Side-chain substitutions in a minibinder against a Rhizobium lysozyme inhibitor domain

The starting design was an 82-residue helical minibinder. Its target was a C-type lysozyme inhibitor domain-containing protein from Rhizobium album, of which the sequence here may be a single domain. Every structure and effect described was computed rather than measured.

Target sequence: MAGLLVLSASGIPPAKATVLPSYAGSWDCGVGVFTFTRNTYDAGEGPLTAQRVDVEDGSYHFIFDDGYSFWVSVNGREMQWLSDASGDSFTCSRVTN

Starting binder: MRFEEYVELLKLVLRERRINVETLLEILGEVKEAAREEGYSPDEAISALEEAAEEVVAESGNSNADKDYIIFKNAFRRVLLQ

A model of the two together, with the target as the first chain:
Amino acid sequence: MAGLLVLSASGIPPAKATVLPSYAGSWDCGVGVFTFTRNTYDAGEGPLTAQRVDVEDGSYHFIFDDGYSFWVSVNGREMQWLSDASGDSFTCSRVTN
Amino acid sequence: MRFEEYVELLKLVLRERRINVETLLEILGEVKEAAREEGYSPDEAISALEEAAEEVVAESGNSNADKDYIIFKNAFRRVLLQ
Repeated sequence: MAGLLVLSASGIPPAKATVLPSYAGSWDCGVGVFTFTRNTYDAGEGPLTAQRVDVEDGSYHFIFDDGYSFWVSVNGREMQWLSDASGDSFTCSRVTN
Repeated sequence: MRFEEYVELLKLVLRERRINVETLLEILGEVKEAAREEGYSPDEAISALEEAAEEVVAESGNSNADKDYIIFKNAFRRVLLQ
């Protein structure tokens, strides 16, 4: 027990270190299921790794090394997905199980 | 409405920015039924839809739309192969 007061050895990691982003997981967007990890996006053809994911006002901007980009924002069990390339937007529902 | 007329309607929807998903999925359902009634196989119908979407992407001149096009290919298969 790291109870060492140890405390010093308190074994509880900071919640932030163990928490996945709100957008992580699978989402039914009507046109298909989009699956996210912290830095990957899979719309059904396999994961694509983002060069960077920026945060702005609670929304996440996925940016890829070829200039493709989109925004996601999560509100409860819904996600809005918006393509910078086309302006297409999907309202998605979290797939659980 | 005939299969090819629904395919032309789909192209109009795909040309719009901020596509209405409900409208897209509804049109895909109608395409599926028209294809079945006119004797097209699901694979033939999907090929026609993919060709139509490729035309729309080519018209846009936006090479970054390729990844959005993959979304529509998967939607076509999701609906037509049900």

The binder's fourth helix made most of the contacts. At its center, Ile71 sat in a hydrophobic patch formed by target Val31, Phe34, Trp81 and Phe90. Binder Lys67 and Arg78 formed salt bridges with target Asp66 and Asp28, respectively, while binder Asp68 hydrogen-bonded to target Tyr68, Ser83 and Ser86. Binder Ile70 and Asn74 met the target loop running from Ala43 to Glu45. Away from this helix, a binder loop carrying Arg17 and Ile19 lay against target Ser86 and Asp88, and Val21 and Leu25 of the second helix rested on target Gly30.

Each candidate carried one substitution and was compared with the parent sequence, meaning the best design up to that point.

1. Binder Ile71 to Met, in the fourth helix, was disfavored by the calculation. Methionine touched the same target residues as isoleucine, namely Val31, Phe34, Trp81 and Phe90, and binder Ala75 even gained a backbone hydrogen bond to target Val31. The contacts therefore did not explain the result, although a stiff, branched side chain may suit this patch better than a flexible one. Ile71 stayed.

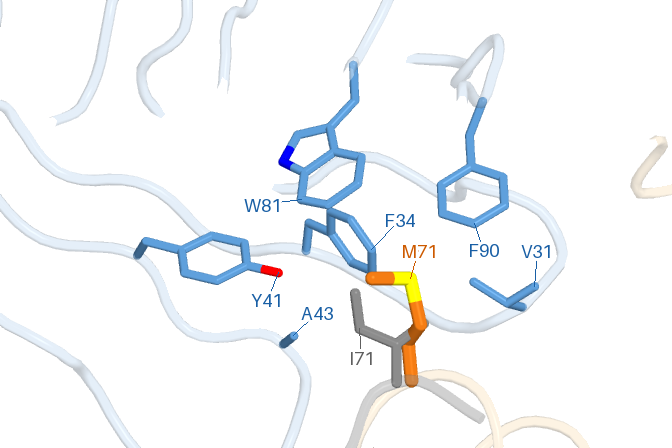
Binder Ile71 to Met among target Val31, Phe34, Trp81 and Phe90, with the old side chain gray, the new one orange and target residues blue. Only one of the repeated predictions is pictured each time, with dashes for its possible hydrogen bonds; some don't hold up in repeat predictions, and the text doesn't count them.

2. The calculation disfavored Ile19 to Tyr, in the binder's loop. Isoleucine had lain against target Asp88 and hydrogen-bonded to it through the backbone, whereas tyrosine only grazed that residue. The larger ring may have displaced the loop, which is one way a side-chain change can cost a backbone bond. The substitution was dropped.

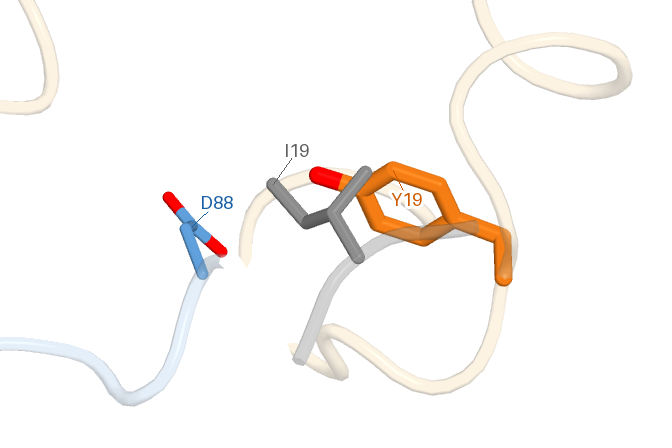
Binder Ile19 to Tyr beside target Asp88, with the old binder superimposed on the new pose.

3. Phe72 to Ala, in the binder's fourth helix, was disfavored and discarded. Phenylalanine had only brushed target Asp88, and alanine made no stable target contact, while binder Asp68 gained a contact with target Ser86. So little was lost at the interface that the ring may have mattered mainly in supporting the binder's own fold.

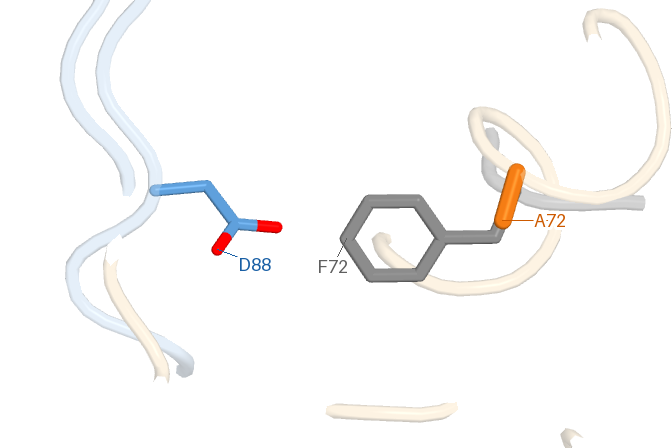
Binder Phe72 to Ala, shown with target Asp88.

4. Asn64 to Trp, early in the binder's fourth helix, was favored by the calculation and entered the parent sequence. Asparagine had scarcely reached target Asp66, Gly67, Tyr68 and Ala85, but tryptophan lay against them, probably because its broad indole ring could span that surface. New contacts also joined binder Lys67 to target Phe64 and binder Ile70 to target Ala43, and binder Lys73 formed a salt bridge with target Glu45. In exchange, binder Leu25 lost its contact with target Gly30, and binder Asp68 lost its packing against target Tyr68 and its hydrogen bond to Ser83.

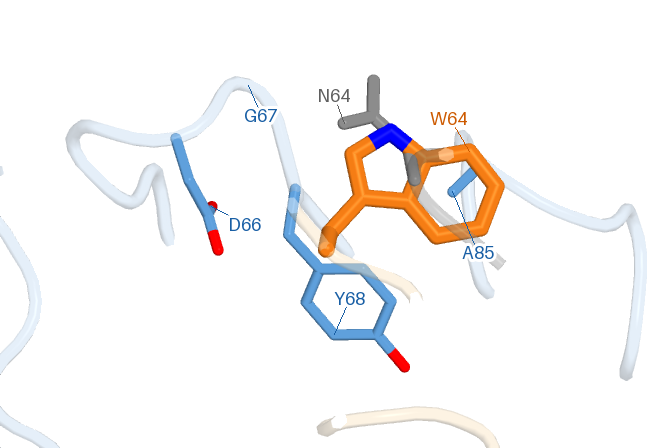
Binder Asn64 to Trp, shown with target Asp66, Gly67, Tyr68 and Ala85.

5. The calculation favored Val21 to Ala, in the binder's second helix, and it was carried forward with Trp64. Valine had pressed on target Gly30, Val31 and Phe90, a region that alanine merely skimmed. Binder Ile19 gained a backbone hydrogen bond to target Ser89 and binder Leu25 returned to target Gly30, although the backbone bond between binder Ala75 and target Val31 was lost. The smaller residue may have let its neighbors settle closer to the target.

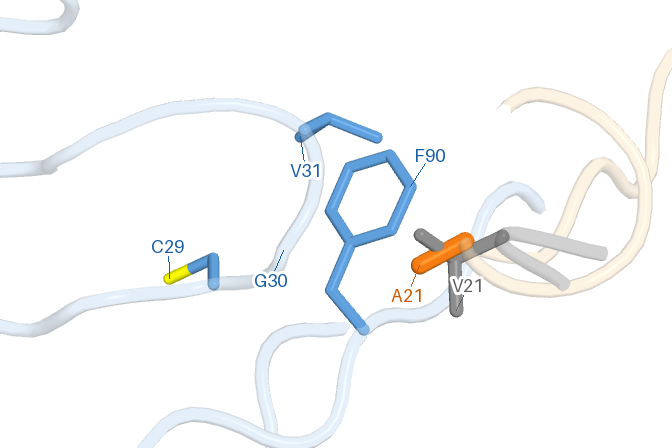
Binder Val21 to Ala near target Cys29, Gly30, Val31 and Phe90.

6. The candidate with Leu14 to Phe, in the binder's first helix, was disfavored. Neither residue had a lasting contact with the target, and the only gain was the backbone hydrogen bond from binder Ala75 to target Val31. The interface offered no explanation, though the ring may have fitted poorly within the binder. Leu14 was retained.

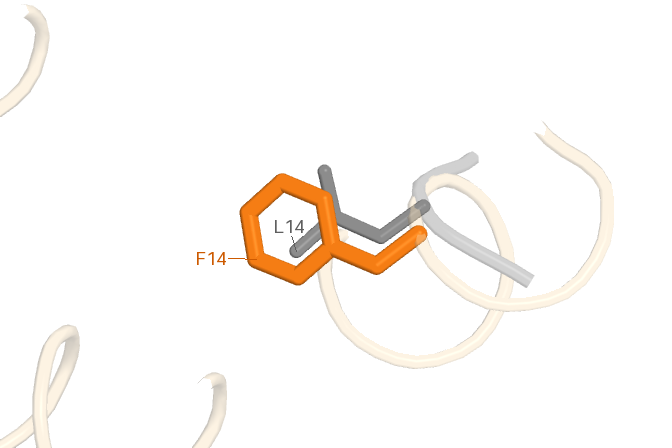
Binder Leu14 to Phe, with no target residue near enough to be drawn.

7. Binder Lys73 to Pro, in the fourth helix, was strongly disfavored by the calculation. The salt bridge to target Glu45 disappeared, and proline made no steady contact in its place. Binder Trp64 also lost target Ala85 and binder Ile71 lost target Phe90, despite new hydrogen bonds from binder Asp68 to target Ser83 and Ser86. Proline lacks the amide hydrogen needed for helical hydrogen bonding, so it probably distorted the main contact helix. The parent sequence stood.

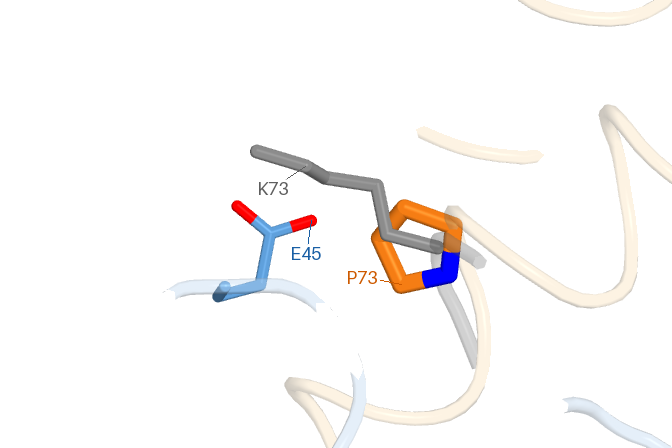
Binder Lys73 to Pro, shown with target Glu45.

8. The calculation strongly disfavored Ile70 to Ser, in the same binder helix. Isoleucine had covered target Ala43 and Glu45, while serine reached only Glu45. A new contact between binder Asn74 and target Gly44 did not compensate. The small polar side chain probably left too much of this target loop uncovered, and serine is also a poor helix former. Ile70 was kept.

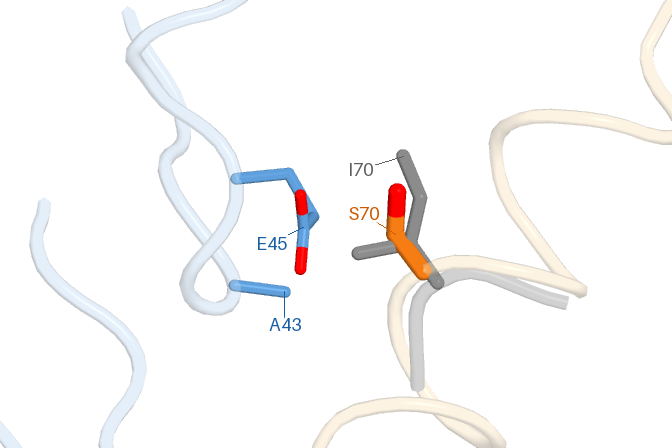
Binder Ile70 to Ser beside target Ala43 and Glu45.

9. Leu25 to Thr, in the binder's second helix, was neither favored nor disfavored. Leucine's contact with target Gly30 became marginal with threonine, and binder Arg78 no longer rested on target Gly32. These contacts with the glycine-rich loop apparently counted for little, and the parent sequence kept leucine.

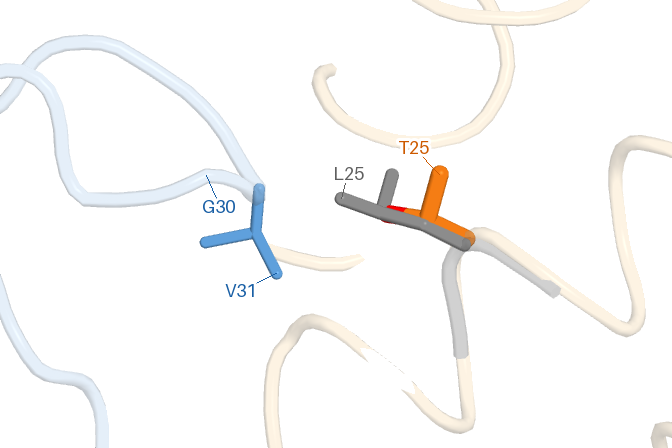
Binder Leu25 to Thr near target Gly30 and Val31.

10. Arg17 to Phe, in the binder's loop, was disfavored by the calculation and set aside. Arginine had lain against target Ser86, whereas phenylalanine lost that contact and only skimmed Asp88. A nonpolar ring seemed a poor match for this polar, acidic part of the target.

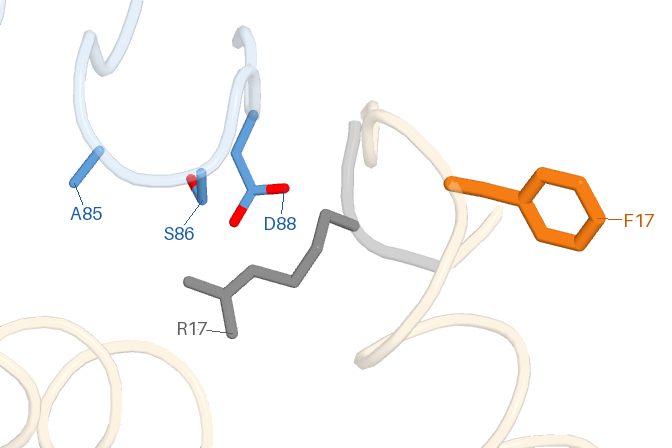
Binder Arg17 to Phe, shown with target Ala85, Ser86 and Asp88.

11. The candidate with Asn74 to Val, in the binder's fourth helix, was favored and became the parent sequence. Asparagine had hydrogen-bonded to the backbone of target Ala43, and valine instead sat against Gly44. Glycine leaves its backbone open to close approach, so a compact nonpolar group may have served better than an amide that must shed water to form its bond.

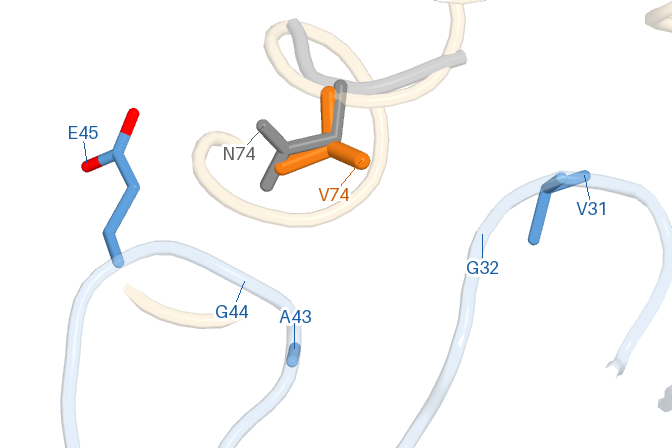
Binder Asn74 to Val among target Val31, Gly32, Ala43, Gly44 and Glu45.

12. The calculation disfavored binder Trp64 to Asp, in the fourth helix. Aspartate still touched target Gly67 and Tyr68 but no longer reached Ala85, and binder Ile70 lost target Ala43. Like the original asparagine, it was probably too small to cover this surface, and its charge may have been unwelcome near target Asp66. Trp64 remained.

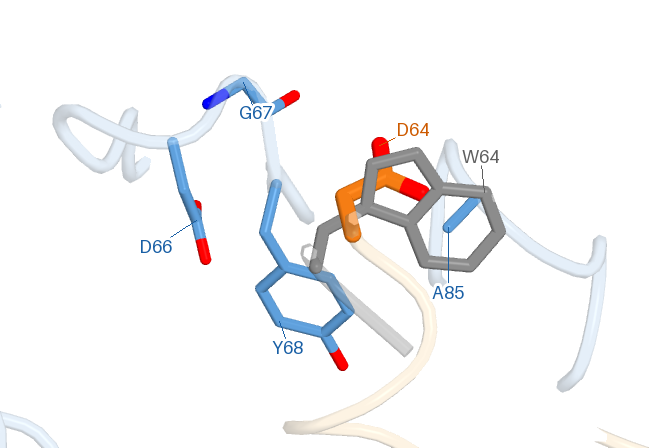
Binder Trp64 to Asp, shown with target Asp66, Gly67, Tyr68 and Ala85.

13. The calculation was indifferent to Leu81 to Glu, at the end of the binder's fourth helix. Neither side chain held a contact with the target, which probably explains why so large a chemical change was tolerated. It was not carried forward.

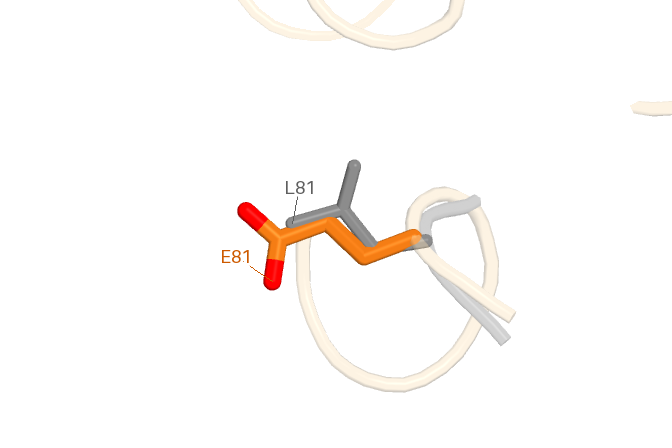
Binder Leu81 to Glu, with no target residue close enough to appear.

14. Binder Lys73 to Arg, in the fourth helix, came out about level with the parent sequence, which kept lysine. Both side chains formed a salt bridge with target Glu45. Unlike proline, arginine preserves the positive charge and sits comfortably in a helix, and either property could account for the difference between those two substitutions.

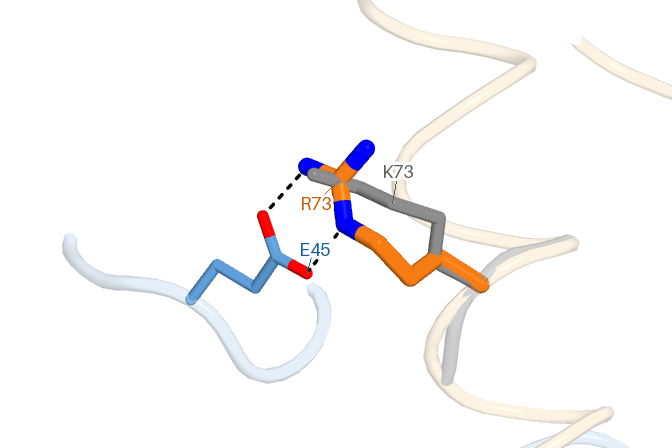
Binder Lys73 to Arg beside target Glu45.

15. Binder Asp68 to Glu, also in the fourth helix, was neutral in the calculation and was not adopted. Aspartate had hydrogen-bonded to target Tyr68. The longer glutamate kept that bond, leaned on the tyrosine and added bonds to target Ser83 and Ser86. Both acids remained close to the like charge of target Asp88. The extra bonds brought no clear benefit, perhaps because they only replaced bonds to water.

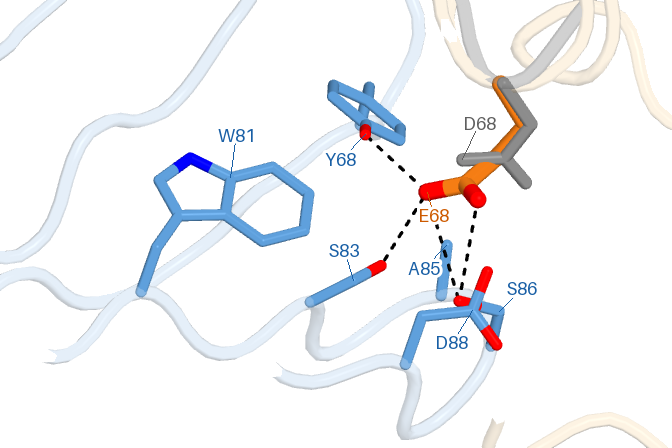
Binder Asp68 to Glu among target Tyr68, Trp81, Ser83, Ser86 and Asp88.

16. Ile71 to Thr, at the center of the binder's fourth helix, was strongly disfavored and discarded. Threonine kept target Val31 and Phe90 but lost Phe34 and Trp81, and a new contact from binder Ala21 to target Phe90 did not make up for it. Threonine is branched like isoleucine but smaller and polar. Together with the methionine result, this suggested that the patch selects for both nonpolar bulk and shape.

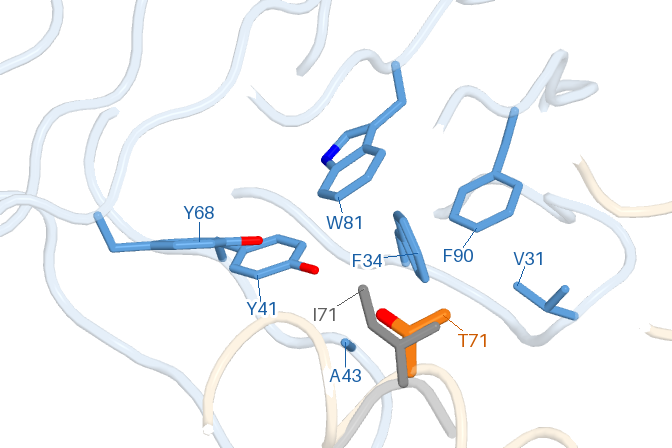
Binder Ile71 to Thr among target Val31, Phe34, Trp81 and Phe90.

17. The calculation disfavored Arg17 to Tyr, in the binder's loop, so arginine stayed. Tyrosine rested on target Ser86 just as arginine had, and the contacts alone gave no reason for the result. Since phenylalanine had also been disfavored, arginine's flexibility or its positive charge near target Asp88 may have mattered more than simply touching Ser86.

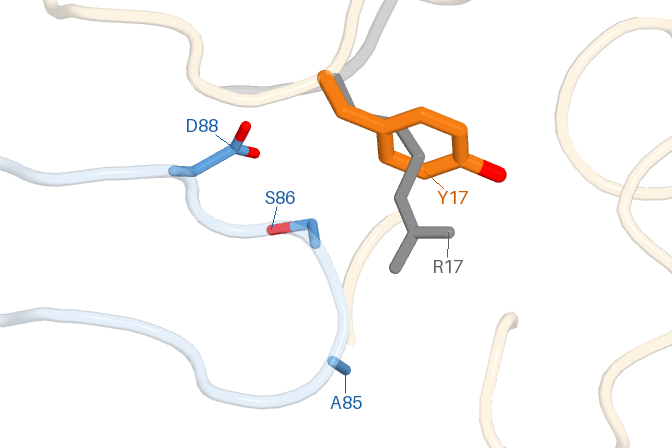
Binder Arg17 to Tyr, shown with target Ala85, Ser86 and Asp88.

The best design overall combined Val21 to Ala, Asn64 to Trp and Asn74 to Val. The calculation strongly favored it over the starting design, and its interface was predicted with confidence.

Final binder: MRFEEYVELLKLVLRERRINAETLLEILGEVKEAAREEGYSPDEAISALEEAAEEVVAESGNSWADKDYIIFKVAFRRVLLQ

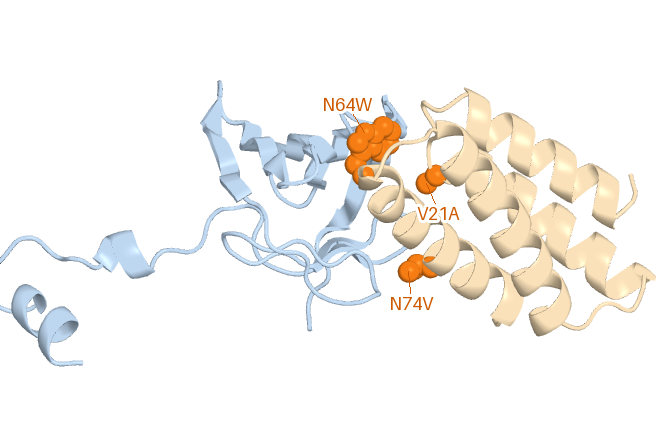
The whole final complex, with the target pale blue, the binder pale orange and the side chains that differ from the start as orange spheres.

Against this target, the predictions favor a binder built around an unbroken helix with well-fitted nonpolar side chains. They prefer binder Ile71 on the patch of target Val31, Phe34, Trp81 and Phe90, binder Ile70 and Val74 along the target's Ala43 to Glu45 loop, and a broad ring such as binder Trp64 over target Gly67, Tyr68 and Ala85. Around these, positive side chains at binder positions 67, 73 and 78 pair with target Asp66, Glu45 and Asp28, although positions 67 and 78 were never varied. Lysine or arginine serves at binder position 73, and aspartate or glutamate at 68.

Outside that helix, the predictions favor a small residue at binder position 21 and the retention of Arg17 and Ile19, in a loop whose backbone bonds to target Ser86, Asp88 and Ser89. Binder positions 25 and 81 each tolerated a polar replacement. The binder changes they weigh against most are proline at 73 and small polar residues at 70 or 71, followed by methionine at 71, aspartate at 64 and aromatic rings at 17 or 19. They also favor keeping binder Leu14 and Phe72, even though these had little or no contact with the target.